# Mutations in a minibinder against prefoldin subunit 4

Target, fungal prefoldin subunit 4 (possibly a single domain): MELLPEGQTNTTTEVTWEDQQKINKFSTLVTAKDDYISELEKAKSEKEYLDDLALELELVDDEEKINYKIGEAFVLLKATDAVARIEKENEDLDSKISNLESKIEELDETLNELKVQLYAKFGKNINLER

Starting binder, 87 residues: SNDELAEEFEEIFEDFLEIVEDPNIDLSEDELKAMLVAVVSIMLIIIHDPPFSYKQKSVLMKLGKFVIRRIKARLKEAEEEEEEEEQ

Computed backbone of the complex, before any changes:
Amino acid sequence: MELLPEGQTNTTTEVTWEDQQKINKFSTLVTAKDDYISELEKAKSEKEYLDDLALELELVDDEEKINYKIGEAFVLLKATDAVARIEKENEDLDSKISNLESKIEELDETLNELKVQLYAKFGKNINLER
Amino acid sequence: SNDELAEEFEEIFEDFLEIVEDPNIDLSEDELKAMLVAVVSIMLIIIHDPPFSYKQKSVLMKLGKFVIRRIKARLKEAEEEEEEEEQ
């Protein structure tokens, strides 16, 4: 953005402290949104993989032992217990996905408000392309 | 390294596939179930292991699913043979 002497038109207006804070906030929230989208994609992918494996475990006798990671350790579980663990992980992933979707929606609303305010003041003198 | 580990898992899945697809290897139902457990356990490691990239996980999981599908085909044959003997 280019600076003009005080009192100039809105095509080349002075950048106030408040304007600078809005520009910084916009950039920060875009980065945060991108991070949430990346986390959302990972959570959805993990859920799909776990759903697939739960179906495959239906072919295994209920008493067969499966290596399952709990914390940093692998534990031998019955196939039925492994399925129950997968279902619990999927419930946790559903909550995580819902939470991430809500955060992204909230960020989109805030980003749109900032975009409208900044374009209203600076017009073509600012690029908030997304 | 993560690339070396991913290559090792790919090789393991390919080895399982060679065994399952070899018509000269006679696999019992118990052996097929043991292979299924092993493949599923490895896939659970891949899902929970944070060092793998998104692309590495996708490739490994697709390969593992293919191996499972081939094991299931052999298991279905074994189960059908057992049912025929009991009748």

The site combined a helical stretch of the target, where Y49, L50, L53 and L57 lay among acidic E46, D52 and E56, with strand residues including I66, N67, Y68 and F74. Binder helix 2 covered the hydrophobic middle, while helix 3 ran along the more polar flank.

All structures and changes in binding came from computation, not experiment. Each trial was made from, and compared with, the best design so far, called the parent sequence.

## Trial 1: M to Q at position 43, M to E at position 61

With these mutations, the binder likely ranked far below the parent sequence. M43 had rested on target L53 and M61 on target Y49, and the mutant could not be placed reliably. Polar replacements probably suited these hydrophobic contacts poorly, though neither was tested alone.

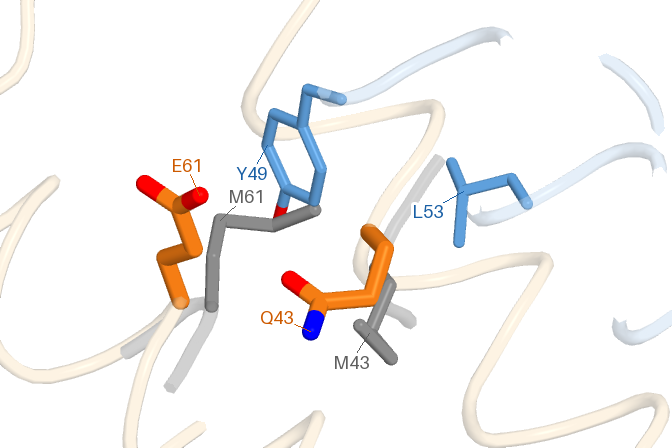
M to Q at position 43 and M to E at position 61, with old side chains gray, new ones orange, and target Y49 and L53 blue. In every panel, a dashed line is a polar contact in that particular model; a bond that most other predictions lack is treated as absent in the text.

## Trial 2: I to A at position 45, S to K at position 58

This pair probably brought a gain in affinity, and both mutations were carried forward. A45 kept isoleucine's contact with target F74, K58 only grazed target Y49 as serine had, and binder L44 newly reached target I86. Alanine may have let helix 2 settle, or lysine may have complemented the acidic target.

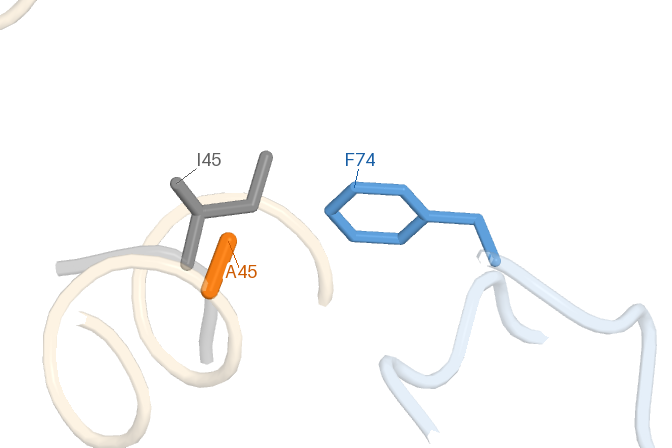
I to A at position 45, with target F74.

## Trial 3: L to F at position 44

The mutant's predicted binding was greatly diminished. L44 had sat centrally against target L53, Y68 and I86, and phenylalanine kept those partners while adding L57 and I66. The wider reach may have reflected crowding, with a rigid ring occupying a space better shaped for leucine.

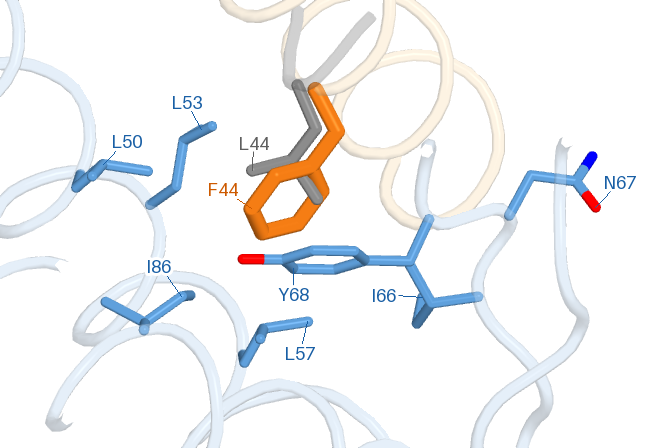
L to F at position 44, with target L53, L57, I66, Y68 and I86.

## Trial 4: L to W at position 44, Y to R at position 54

With both changes, the design likely fell far below the parent sequence as a binder. L44 had nestled against target L53, Y68 and I86, while Y54 had touched target K42 and hydrogen-bonded to S45. No dependable binding arrangement emerged. Tryptophan plausibly overfilled the central space, although arginine may have contributed.

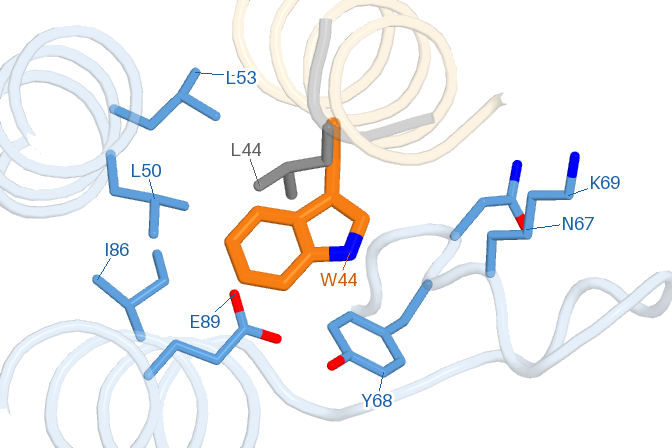
L to W at position 44, with target L53, Y68 and I86.

## Trial 5: S to Y at position 41, Y to D at position 54

The probable result was a loss in affinity. Binder S41 had hydrogen-bonded to the backbone of target N67; tyrosine instead lay against target L77 and A82, bonding to the backbone of K78 and A82. Binder D54 lost the bond to target S45 and scarcely met K42. The binder shifted and gave up packing against target L59, Y68 and F74, which may have outweighed the new contacts.

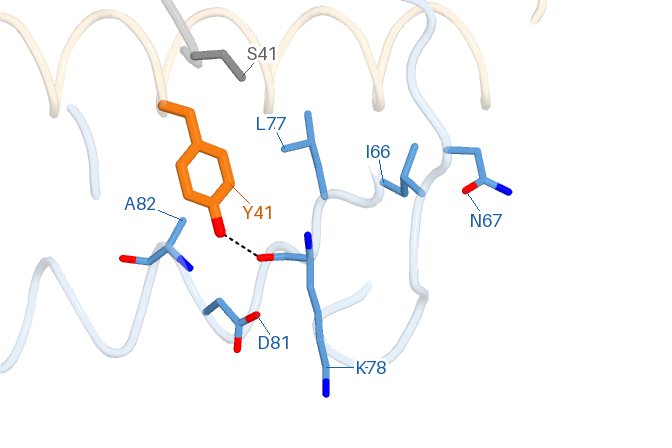
S to Y at position 41, with target N67, L77, K78 and A82.

## Trial 6: D to N at position 49, K to V at position 65

Modelled binding was diminished in this mutant. Binder loop residue D49 had only brushed target K69, whereas binder K65 had formed a salt bridge with target D52. Neither replacement held a stable contact. Losing the charge pair seemed the likelier cause, but it was not isolated.

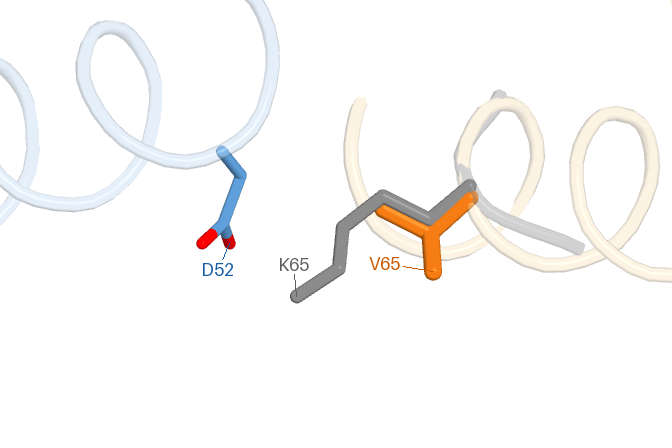
K to V at position 65, with target D52.

## Trial 7: L to H at position 36, Y to F at position 54

With this pair, the binder likely ranked above the parent sequence, and both mutations were kept. Position 36 traded packing against target L59 and V60 for a hydrogen bond to E56, a natural acceptor for histidine. F54, lacking tyrosine's hydroxyl, lost the bond to target S45 but lay against both K42 and S45. Binder K72 stopped packing against target E56 and L59. Either mutation could have supplied the gain.

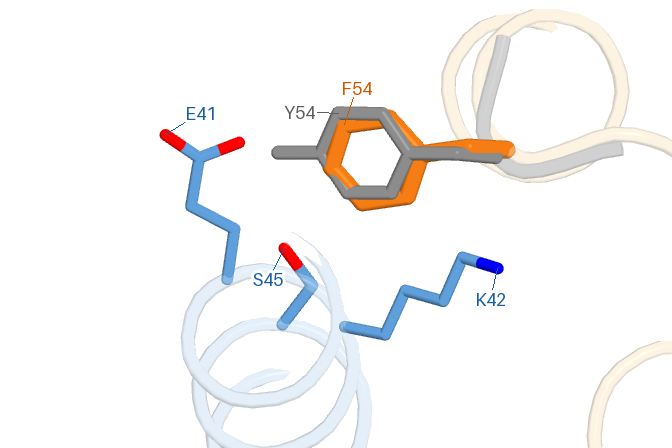
Y to F at position 54, with target E41, K42 and S45.

## Trial 8: M to F at position 43

This mutation probably cost affinity. Methionine had packed against target L53, which the ring hardly reached. Binder A45 and I47 lost target F74 and E46 respectively, although binder L44 and K65 gained packing against target I66 and D52. A flexible, unbranched chain apparently fitted this spot better.

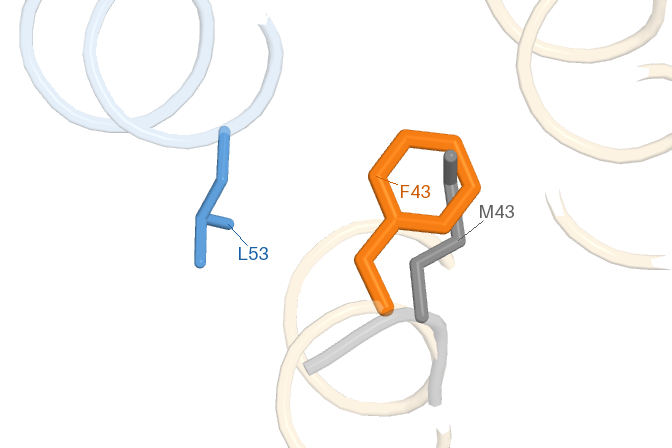
M to F at position 43, with target L53.

## Trial 9: V to L at position 40

Predicted binding was preserved, and the parent sequence stayed unchanged. Leucine retained valine's contact with target L57 and extended to E56. The position seemed to have room for a larger aliphatic side chain, though the added contact brought no clear benefit.

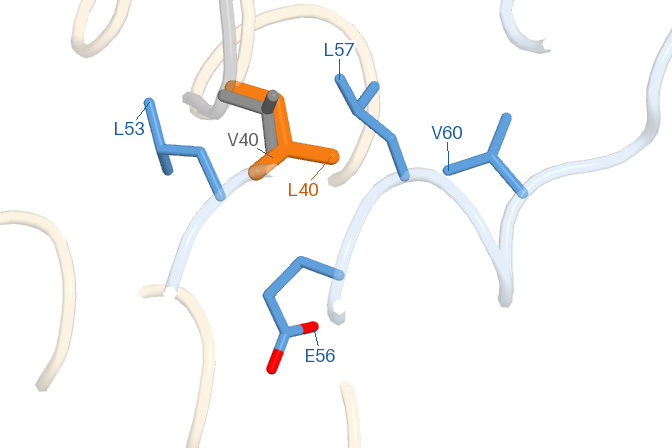
V to L at position 40, with target E56 and L57.

## Trial 10: V to F at position 40, F to I at position 54

Carrying these mutations, the binder likely ranked far beneath the parent sequence. F40 spread beyond target L57 to L53, E56 and I66, while I54 lost hold of target K42 and S45. Crowding in the middle, a missing ring at the end of the site, or both could have been responsible.

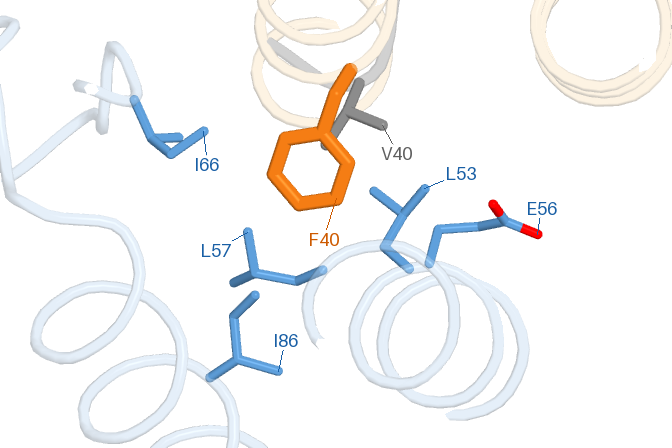
V to F at position 40, with target L53, E56, L57 and I66.

## Trial 11: S to P at position 41

The change read as a probable loss in affinity. In this parent sequence, serine only skimmed target I66 and N67, and proline packed against both. However, proline lacks the backbone hydrogen that helps hold a helix together, so it may have strained helix 2.

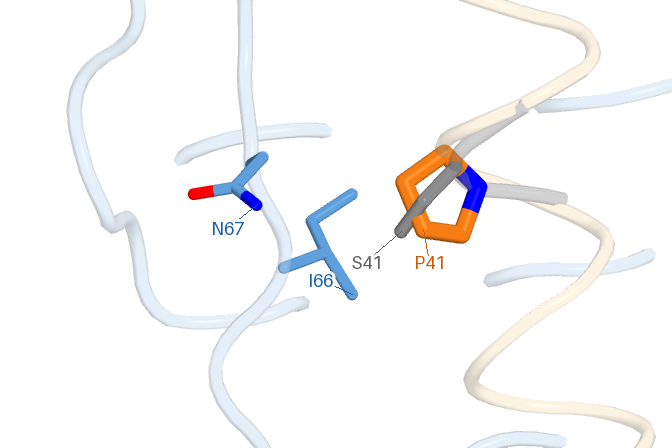
S to P at position 41, with target I66 and N67.

## Trial 12: M to I at position 43, K to R at position 58

The double mutant's computed binding was diminished. I43 still met target L53, R58 remained marginal to target Y49, and binder V40 gained contact with L53. These contacts did not explain the loss.

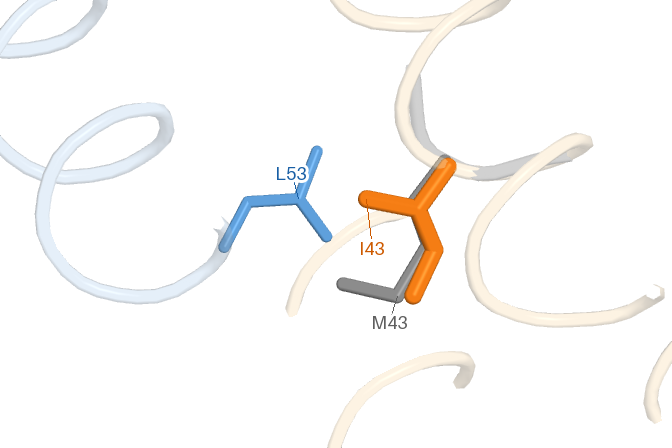
M to I at position 43, with target L53.

## Trial 13: S to G at position 41

With glycine here, the binder likely ranked alongside the parent sequence, which was retained. Both residues made only glancing contact with target I66 and N67, suggesting that the serine hydroxyl contributed little.

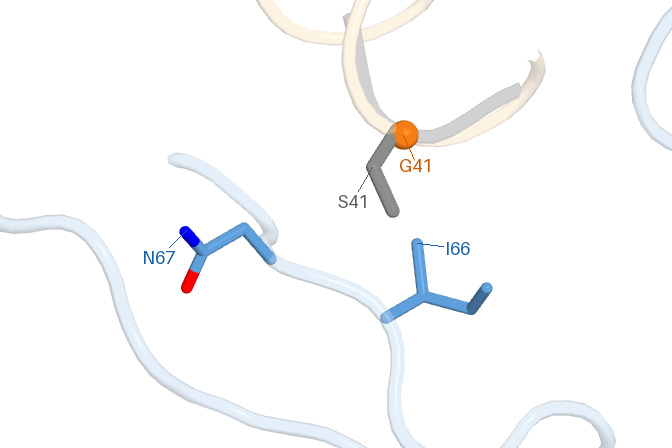
S to G at position 41, with target I66 and N67.

## Trial 14: V to L at position 40, I to L at position 47

This pair probably made no real difference to affinity and was not kept. Binder L40 again added target E56, as did binder K72. L47 held target Y49 and L50 but lost isoleucine's contacts with E46 and L53. Since leucine at position 40 had been neutral alone, position 47 appeared to tolerate either isomer.

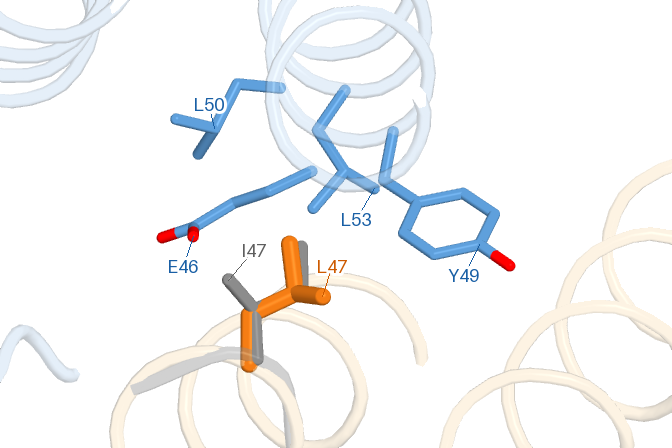
I to L at position 47, with target E46, Y49, L50 and L53.

## Trial 15: F to W at position 54, M to W at position 61

Predicted binding dropped sharply in this mutant. W54 kept target K42 but lost S45, and W61 spread from target Y49 onto D52 and L53. Binder L44 also parted from target Y68, hinting that bulk on helix 3 disturbed the seating of helix 2.

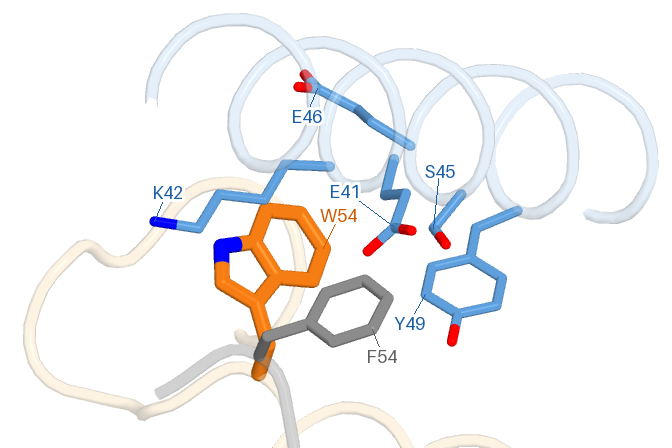
F to W at position 54, with target K42 and S45.

## Trial 16: K to Q at position 33, M to Y at position 43

With these replacements, the binder likely ranked far below the parent sequence. Position 33 had no lasting target contact before or after. Y43 pressed against target D52 and L53, while binder A45 and I47 lost target F74 and E46. Phenylalanine at position 43 had caused the same losses, making the ring the likelier culprit.

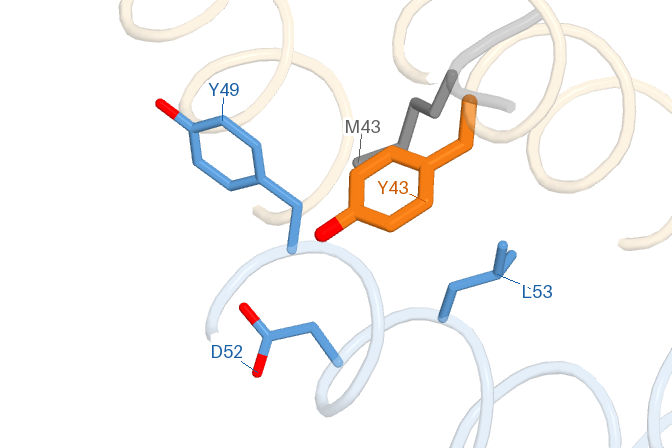
M to Y at position 43, with target Y49, D52 and L53.

## Trial 17: K to L at position 33, L to M at position 44

The expected effect was a loss in affinity. Position 33 stayed disengaged, and M44 kept leucine's partners, target L53, Y68 and I86, though binder I47 lost target E46. The contacts explained little; methionine's flexibility or the removal of a positive charge near an acidic target may have mattered.

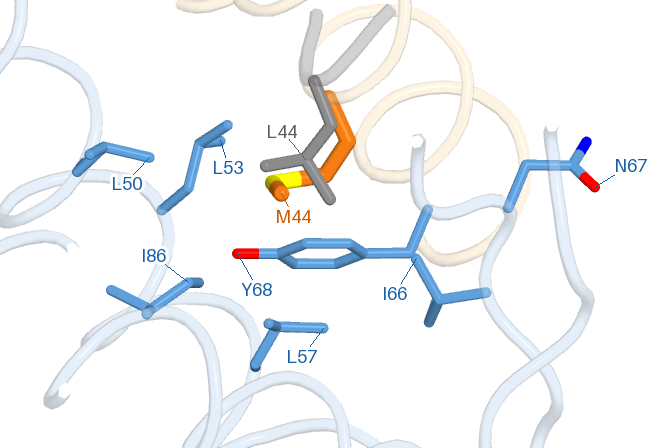
L to M at position 44, with target L53, Y68 and I86.

## Trial 18: V to I at position 40

The mutant's predicted binding was enhanced, and the mutation was kept. I40 added target E56 to valine's contact with L57, and binder K72 regained packing against E56. Leucine had reached the same residues without benefit, so the advantage may have come from shape: isoleucine adds a carbon while keeping valine's branch near the backbone.

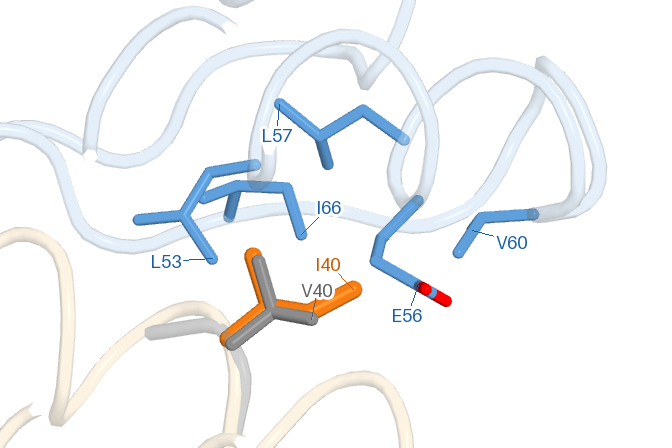
V to I at position 40, with target E56 and L57.

## Final design and the target's preferences

The best design came from trial 18: SNDELAEEFEEIFEDFLEIVEDPNIDLSEDELKAMHVAVISIMLAIIHDPPFSFKQKKVLMKLGKFVIRRIKARLKEAEEEEEEEEQ

It differed from the start by H36, I40, A45, F54 and K58, and ranked far above it in predicted binding, with a confidently modelled interface.

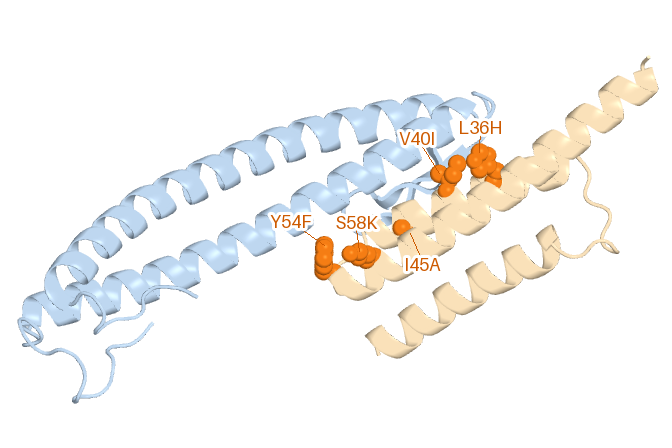
The final complex, with the target pale blue, the binder pale orange and changed side chains as orange spheres.

The predictions favored a nonaromatic, hydrophobic core on binder helix 2: isoleucine at 40 against target L57, methionine at 43 against L53, leucine at 44 among L53, Y68 and I86, and isoleucine or leucine at 47 against Y49 and L50. Small residues sufficed at binder positions 41 and 45. On helix 3, the favored design placed F54 against target E41, K42 and S45, and M61 against target Y49.

Around this core, the target's acidic residues had polar partners: binder H36 and K72 for E56, binder K65 for D52, and binder H48 for E89. H48 and K72 were never varied, nor were the binder's packing residues V37 and I68.

The predictions disfavored aromatic rings at binder positions 43 and 44 and proline at 41. Paired mutations also cautioned against rings at 40 and 41, tryptophan or charged residues at 54 and 61, and removing K65. Overall, they favored side chains that fitted the available space over those that simply touched more of the target.